Scientist: The target is a DNA ligase from an Erysipelotrichaceae bacterium, possibly just one domain of it: MNLDGWQAKSIDNLLSAIESSKNNSMERLLFGLGIKEVGEKMAKILSKKFLNLDSLAKATMEDLLEISDVGPVVAESIFNWFRSEKNINTINTLRELGLNFIYKGQVSSAANSYFSGKTIVLTGTLTSMGRKEASELLENLGGKVTGSVSRSTDIVLAGSDAGSKLDKARELGIEVMDETTFLSLIK

The starting design is a 64-residue minibinder: RSFEERLEILKTLIRIKFGDPPKTEEERKARKEEVDEIAKALKADGGEDDKEIAEELLKFFEEQ

Predicted starting complex, target first:
Amino acid sequence: MNLDGWQAKSIDNLLSAIESSKNNSMERLLFGLGIKEVGEKMAKILSKKFLNLDSLAKATMEDLLEISDVGPVVAESIFNWFRSEKNINTINTLRELGLNFIYKGQVSSAANSYFSGKTIVLTGTLTSMGRKEASELLENLGGKVTGSVSRSTDIVLAGSDAGSKLDKARELGIEVMDETTFLSLIK
Amino acid sequence: RSFEERLEILKTLIRIKFGDPPKTEEERKARKEEVDEIAKALKADGGEDDKEIAEELLKFFEEQ
Repeated sequence: MNLDGWQAKSIDNLLSAIESSKNNSMERLLFGLGIKEVGEKMAKILSKKFLNLDSLAKATMEDLLEISDVGPVVAESIFNWFRSEKNINTINTLRELGLNFIYKGQVSSAANSYFSGKTIVLTGTLTSMGRKEASELLENLGGKVTGSVSRSTDIVLAGSDAGSKLDKARELGIEVMDETTFLSLIK
Repeated sequence: RSFEERLEILKTLIRIKFGDPPKTEEERKARKEEVDEIAKALKADGGEDDKEIAEELLKFFEEQ
């Protein structure tokens, strides 16, 4: 790995020493960022709400203030932290180092029971998260995400503008789940 | 990356790795050994800046 301003061997030694930490759930990373007013408890609250760091980074003041444990001081601290170029550079470096940005705690017992052991195909566009985020959540819940609908497919998760994969699912009698149902299960 | 940016990344990684302050002296000693190994690796492979970063990292840990 070659990071700007760092010797490759020094980076490799560092990554080796912290390797186990790279797979920690999002709240450990968020706490480690050192955002004023965001301690361990608040980091977990935010991680459970937003499920990944990129979604938290895009949050508006209104989004943050809707959280009952978040007042104006905390919301402003979070909002401003993610609007600093220096802080975004830190985030980008952590991404290059391969740290996990996804919440890995239990999202829902029901979601785990529903998706564990299932083969899922994503199609169309989700409004709540990107395709990569959705795939990672489903895999964390024990599902297998594939690119093609087949007779072994258990669920097609269909966003807006779903195309031929949705048609194929209907032809094969495969369950079709909309985004609203998906979100209610992972809550 | 500047000296300060690299140091901040290392501090962040240490905070991510350890989380809350240690609850026992045994835990603190174990964490210190890990930080010492990171500092040793930086000194062994790095140039002058990496040696200074390693020393600042050790100071940061002592202040925790």

Where does it sit?

Colleague: The binder's first helix lies along a largely hydrophobic surface formed by target W6, L14, I18, L29, L33, L94 and L99. The following loop approaches target E40, and the second helix rests against target K9, S10, N13 and A17. All structures and binding effects here are computed estimates that only experiments could confirm.

Scientist: The first round is R6->L, in the binder's first helix. The arginine lies against target W6 and hydrogen-bonds to the backbone of target G5. What happens?

Colleague: It is predicted to be tolerated. Leucine keeps the W6 contact, which may be enough, although the G5 bond and a backbone bond from binder R1 disappear. The starting design remains the current lead.

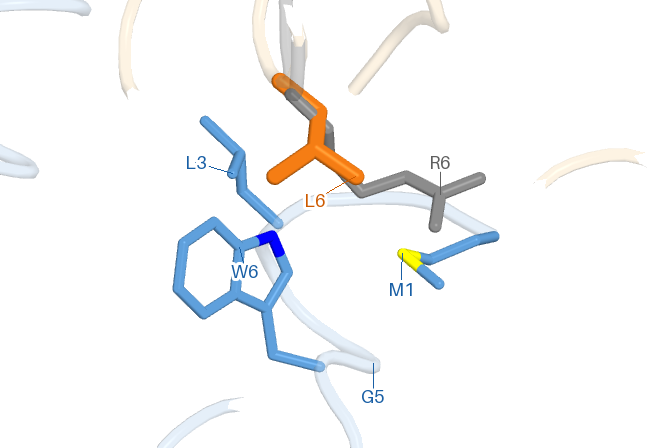
R6->L near target G5 and W6, with the old side chain gray, the new one orange and target residues blue. In every panel, a dashed line is a polar contact in that particular model; the description keeps to bonds found in a majority of the models.

Scientist: What about R6->M/R15->E/F18->L? Binder R15 bonds to the backbone of target G32, and F18, in the loop, grazes target R28.

Colleague: That design is predicted to bind worse and is dropped. Its pose is too uncertain to read contacts from. Glutamate cannot donate arginine's hydrogen bond, which is one possible cause.

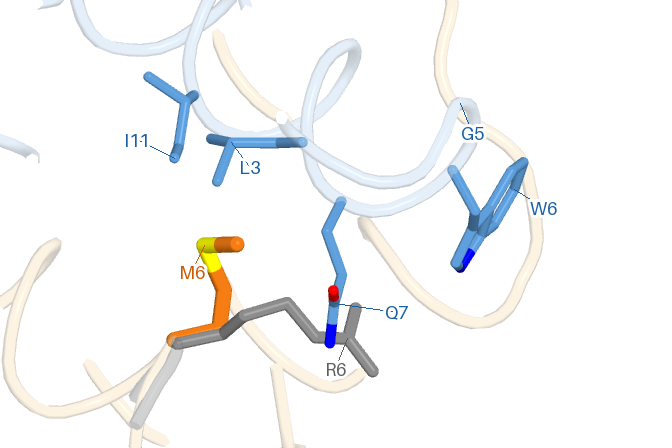
R6->M with target G5, W6 and Q7.

Scientist: In the binder's second helix, D45 rests against target K9 and S10. How does D45->Q fare?

Colleague: Predicted affinity holds steady, so the lead stays. Glutamine touches target Q7 and S10 and bonds to the S10 backbone, apparently an even trade for the K9 contact.

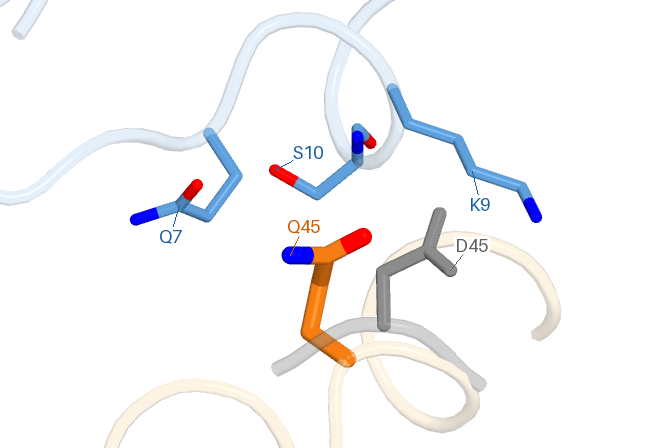
D45->Q by target Q7, K9 and S10, with the old binder overlaid on the new pose.

Scientist: Next is E5->H/I16->M, both in the first helix. E5 has no lasting contact, while I16 touches target R28, L29 and L99.

Colleague: Predicted affinity rises, and this becomes the current lead. H5 meets target N89 and hydrogen-bonds to T93. M16 keeps the old contacts and adds target S21, perhaps because its unbranched chain reaches farther. Binder D20 also gains a backbone bond to target E40. Either substitution could be responsible.

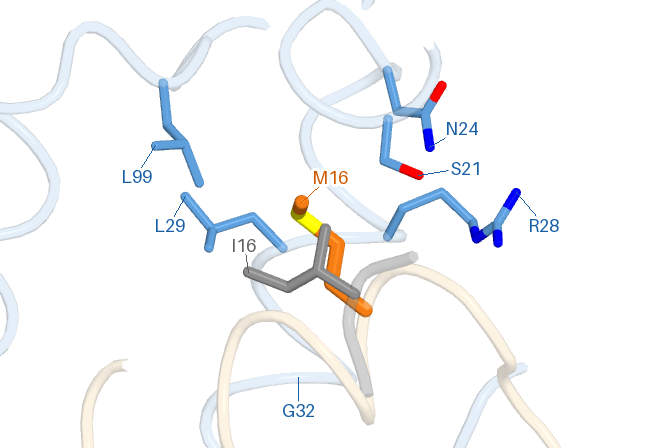
I16->M among target S21, R28, L29 and L99.

Scientist: That loop aspartate sits near E40's like charge. What does D20->E do?

Colleague: It is predicted to bind better and takes over as lead. Glutamate keeps the backbone bond and also lies against target F31. The like charges remain close, so the gain probably comes from the longer side chain's packing.

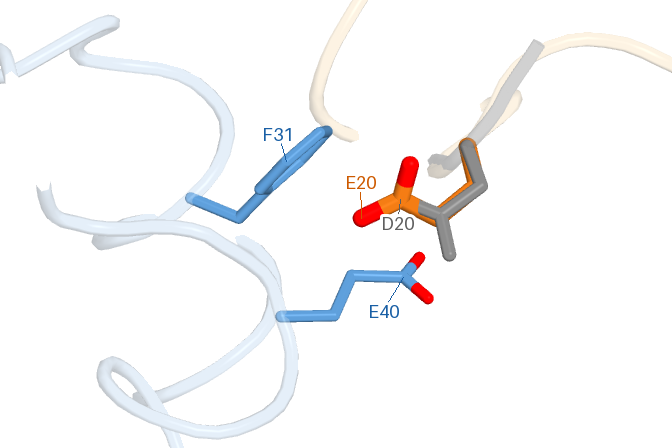
D20->E beside target F31 and E40.

Scientist: Now L10->Y/R15->Y/E20->K/G47->Q. L10 touches target W6 and L14, R15 bonds to G32, E20 holds F31 and E40, and loop residue G47 has no regular partner.

Colleague: Predicted affinity falls sharply, so none is kept. Y10 trades target W6 for I11, Y15 loses the G32 bond, and Q47 reaches target Q7. Despite a charge that should suit E40, K20 only brushes target R28. Several of these losses could contribute.

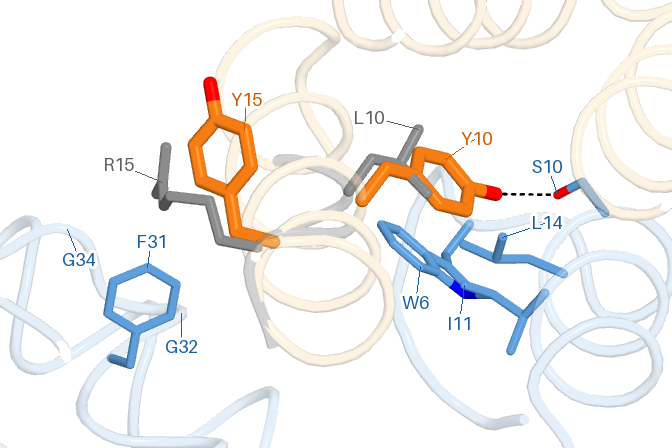
R15->Y and L10->Y with target W6, I11, L14 and G32.

Scientist: And R1->I/K17->E/E20->L/E34->M? In the lead, R1 touches target D4, W6 and T93 and forms a salt bridge with E96. K17 contacts target I18 and R28, E20 is as before, and E34 skims target A17.

Colleague: This is predicted to be very damaging, and the lead stands. I1 loses its polar bonds, while L20 leaves E40 and hardly reaches F31. Those losses seem to outweigh new contacts from E17 to target S21 and M34 to target I18.

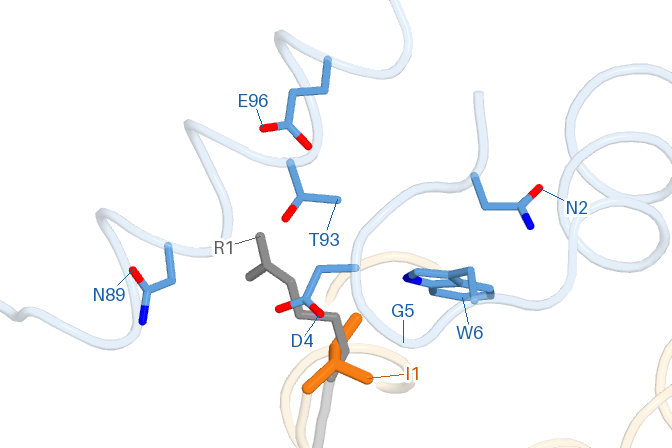
R1->I near target D4, W6, T93 and E96.

Scientist: Then R1->S/M16->F/D45->T. R1 has those same partners, M16 sits among target S21, R28, L29 and L99, and D45 now pairs with target K9 and bonds to N13.

Colleague: The combination is predicted to bind worse and is set aside. S1 makes no stable contact, and T45 only grazes target S10. F16 adds target K22 and N24, so the lost polar bonds may matter more than the wider packing, though no single change is isolated.

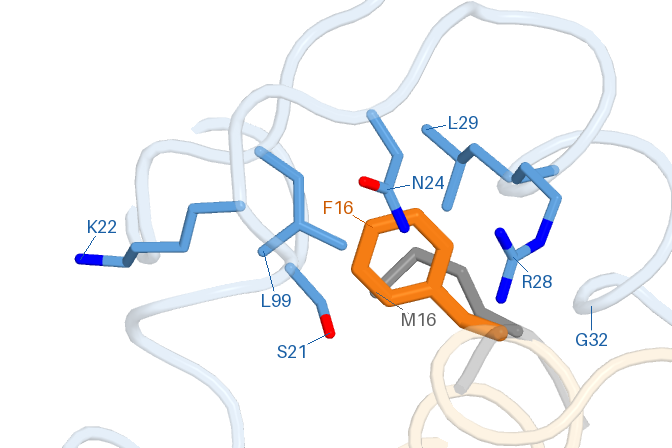
M16->F with target S21, K22, N24, R28, L29 and L99.

Scientist: What about R1->H alone, replacing the arginine that touches target D4, W6, T93 and E96?

Colleague: Predicted affinity is about the same, and the lead is unchanged. Histidine holds none of those contacts, suggesting that this terminal residue contributes little, salt bridge included.

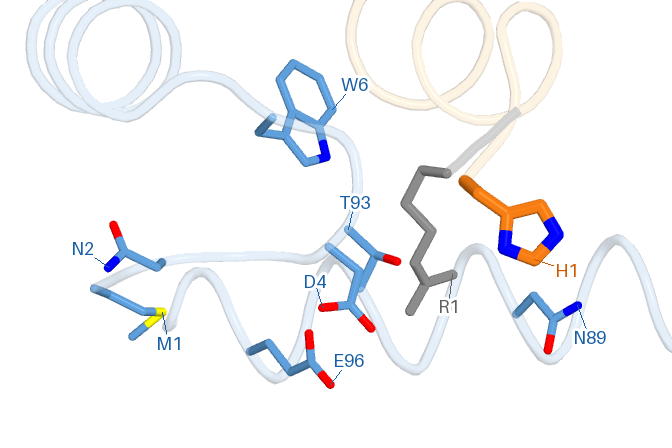
R1->H near target D4, W6, T93 and E96.

Scientist: The next round is L10->W/A41->G/D45->T. L10 touches target W6 and L14, A41 in the second helix touches target N13, and D45 binds K9 and N13.

Colleague: It is predicted to be advantageous, giving a new lead. W10 spreads across target W6, N13, L14 and A17, G41 makes a backbone bond to N13, and T45 rests on K9 without the salt bridge. The broad indole ring plausibly covers more hydrophobic surface, but the three share the credit.

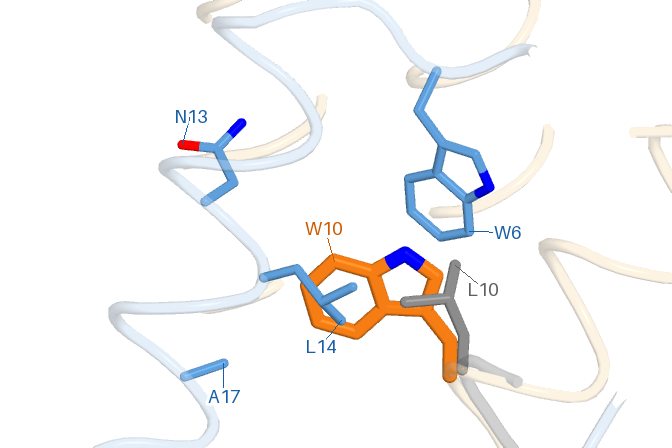
L10->W against target W6, N13, L14 and A17.

Scientist: K11, in the first helix, has no consistent target contact. How about K11->L?

Colleague: Predicted binding is essentially unchanged, so lysine stays. Leucine finds no partner either, which likely explains it.

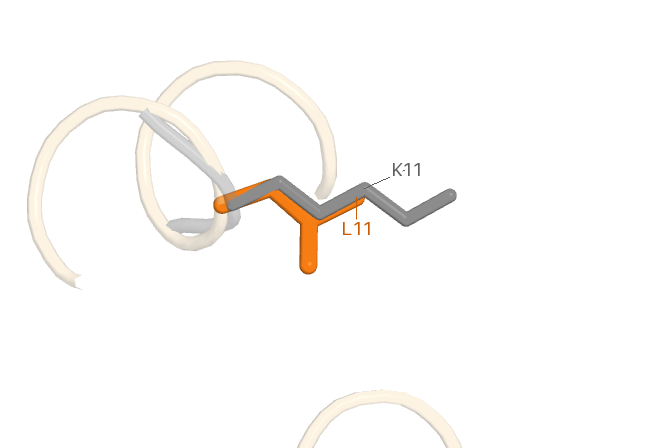
K11->L, with no target residue near enough to draw.

Scientist: Consider I9->V/K17->M/G47->L/F60->W. I9 touches target W6, T90, T93 and L94, and K17 makes a backbone bond to target R28. G47 and the third helix's F60 have no steady contacts.

Colleague: Predicted affinity rises, and all four enter the current lead. V9 retains W6 and T93, while binder L13 picks up L94, perhaps using room the smaller valine leaves. M17 keeps the backbone bond, L47 reaches target Q7, and W60 stays off the interface. Their separate effects are unknown.

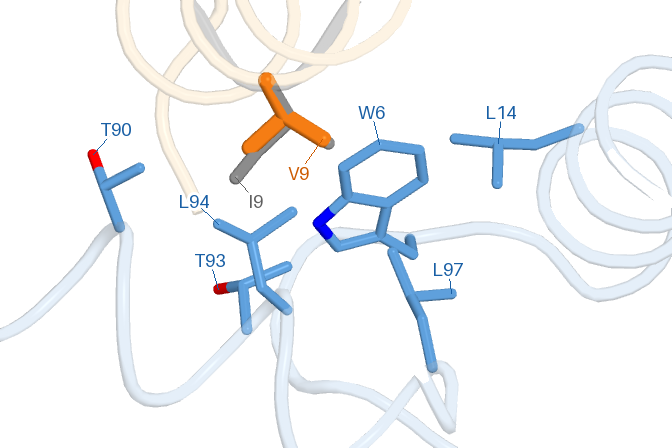
I9->V among target W6, T90, T93 and L94.

Scientist: What of R1->S/K43->R/E52->R? R1 now makes only backbone bonds, to target D4 and G5. K43 and E52, in the second and third helices, have no regular partners.

Colleague: These are predicted to be tolerated, leaving the lead in place. None of the new residues holds on to the target, although binder M17 gains contacts with target A17, I18 and N23. Again, position 1 looks dispensable.

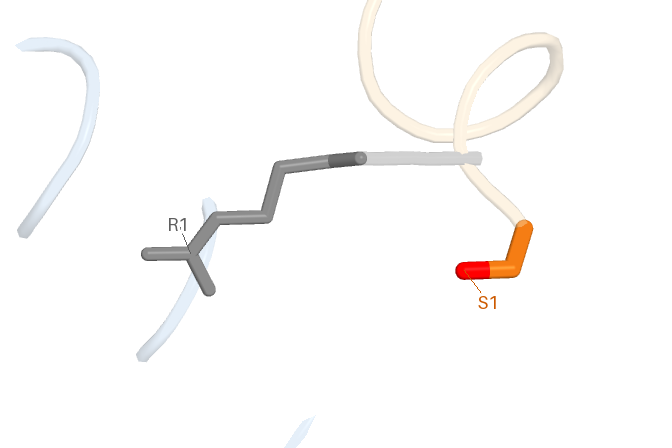
R1->S, with the old binder overlaid on the new pose and no target residue near enough to draw.

Scientist: Next comes T12->L/L13->V/E20->R. In the first helix, T12 touches target G32 and L33, and L13 nestles among target L14, I18, L94 and L99. E20 holds F31 and E40.

Colleague: It is predicted to bind far worse and is discarded. L12 gains L94, but V13 loses both L94 and L99, and R20 scarcely meets F31 or E40. Binder M16 also leaves L99. A loosened hydrophobic center and a detached loop are both plausible causes.

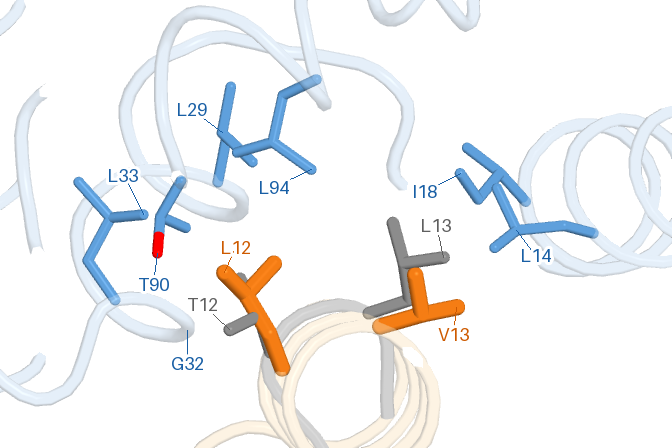
T12->L and L13->V with target L14, I18, G32, L33 and L94.

Scientist: And I14->M, at a first-helix position without a stable target contact?

Colleague: Predicted affinity falls, so isoleucine stays. Methionine makes no contact either, so the cause is not direct. Binder L13 loses target L94, and M17 and E20 each lose a hydrogen bond, hinting at a shift in how the helix sits.

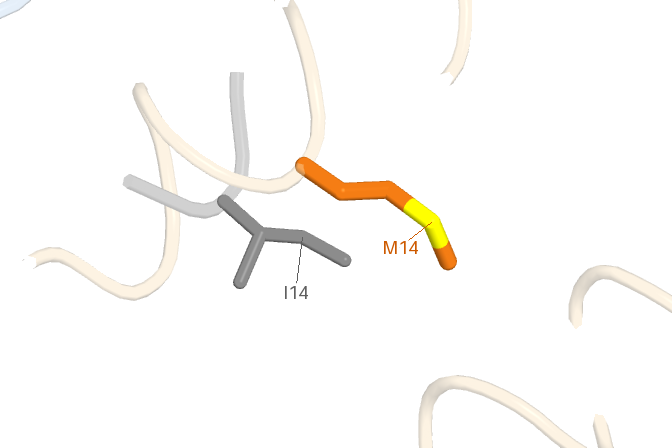
I14->M, with no target residue close enough to show.

Scientist: How about W10->F/L42->H/L47->W? W10 now covers target L14 and A17, L42 in the second helix brushes target N13, and L47 touches target Q7.

Colleague: The set is predicted to be severely damaging and is not kept. F10 retains only L14, H42 just grazes it, and W47 loses Q7. Binder R6 and V9 also let go of target W6, so that end of the interface may be lifting away.

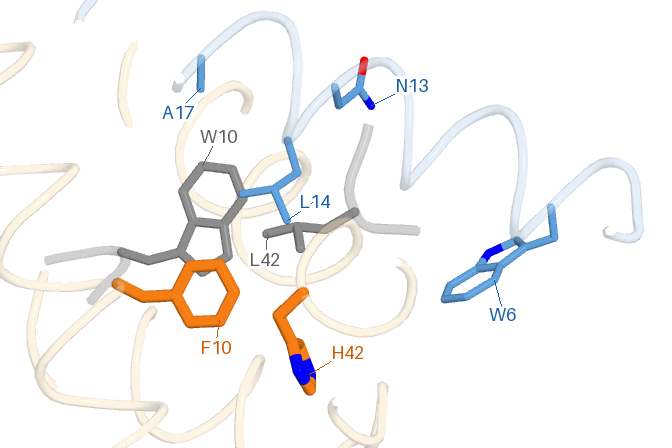
W10->F and L42->H near target W6, N13, L14 and A17.

Scientist: Then R1->S/H5->F/R15->T/M16->I. R1 bonds to target D4 and G5, H5 to T93 and R15 to G32, while M16 touches S21, R28, L29 and L99.

Colleague: Predicted affinity falls steeply, and the lead is retained. S1 disengages. F5 and T15 still touch the target but lose their hydrogen bonds, and I16 gives up S21 and L99 while gaining G32. Since R1->S appeared in a tolerated design, the other three are likelier culprits.

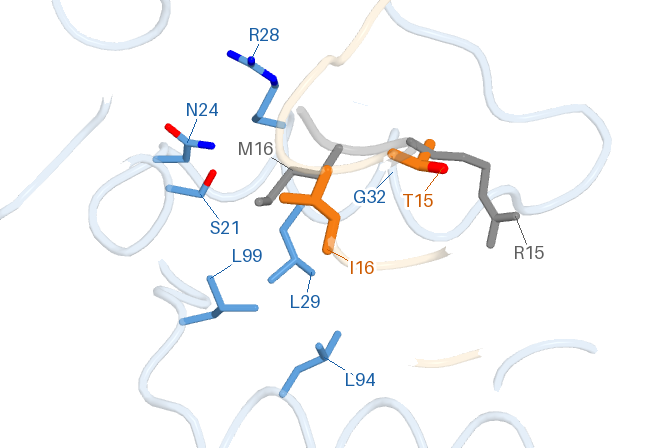
M16->I and R15->T with target S21, R28, L29, G32 and L99.

Scientist: Which design is best overall?

Colleague: The current lead, carrying E5->H/I9->V/L10->W/I16->M/K17->M/D20->E/A41->G/D45->T/G47->L/F60->W. It is predicted to bind far better than the start, with a confidently modelled interface: RSFEHRLEVWKTLIRMMFGEPPKTEEERKARKEEVDEIAKGLKATGLEDDKEIAEELLKWFEEQ

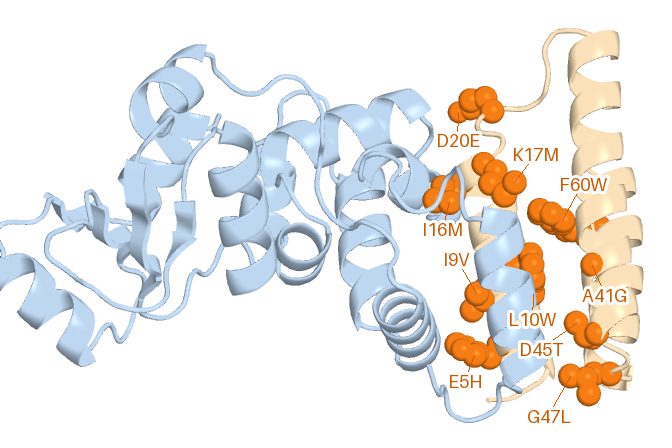
The final complex, with the target pale blue, the binder pale orange and side chains that differ from the start as orange spheres.

Scientist: So what does this target want from a binder?

Colleague: The predictions favor a helix with a hydrophobic face: valine at binder position 9 against target W6, tryptophan at 10 over L14 and A17, leucine at 13 reaching L94 and L99, and methionine at 16 beside L29. Around it, they favor hydrogen-bond donors, histidine at 5 for target T93 and arginine at 15 for the G32 backbone. Most of this evidence comes from combined substitutions.

The clearest single gain is glutamate at binder position 20, against target F31 and E40. Avoid choosing that residue by charge alone, since lysine, arginine and leucine there all appear in designs predicted to bind far worse. Be wary of shrinking binder positions 10 or 13, or of replacing I14, even though it lacks a steady contact. Binder positions 1, 6, 11 and 45 appear more forgiving.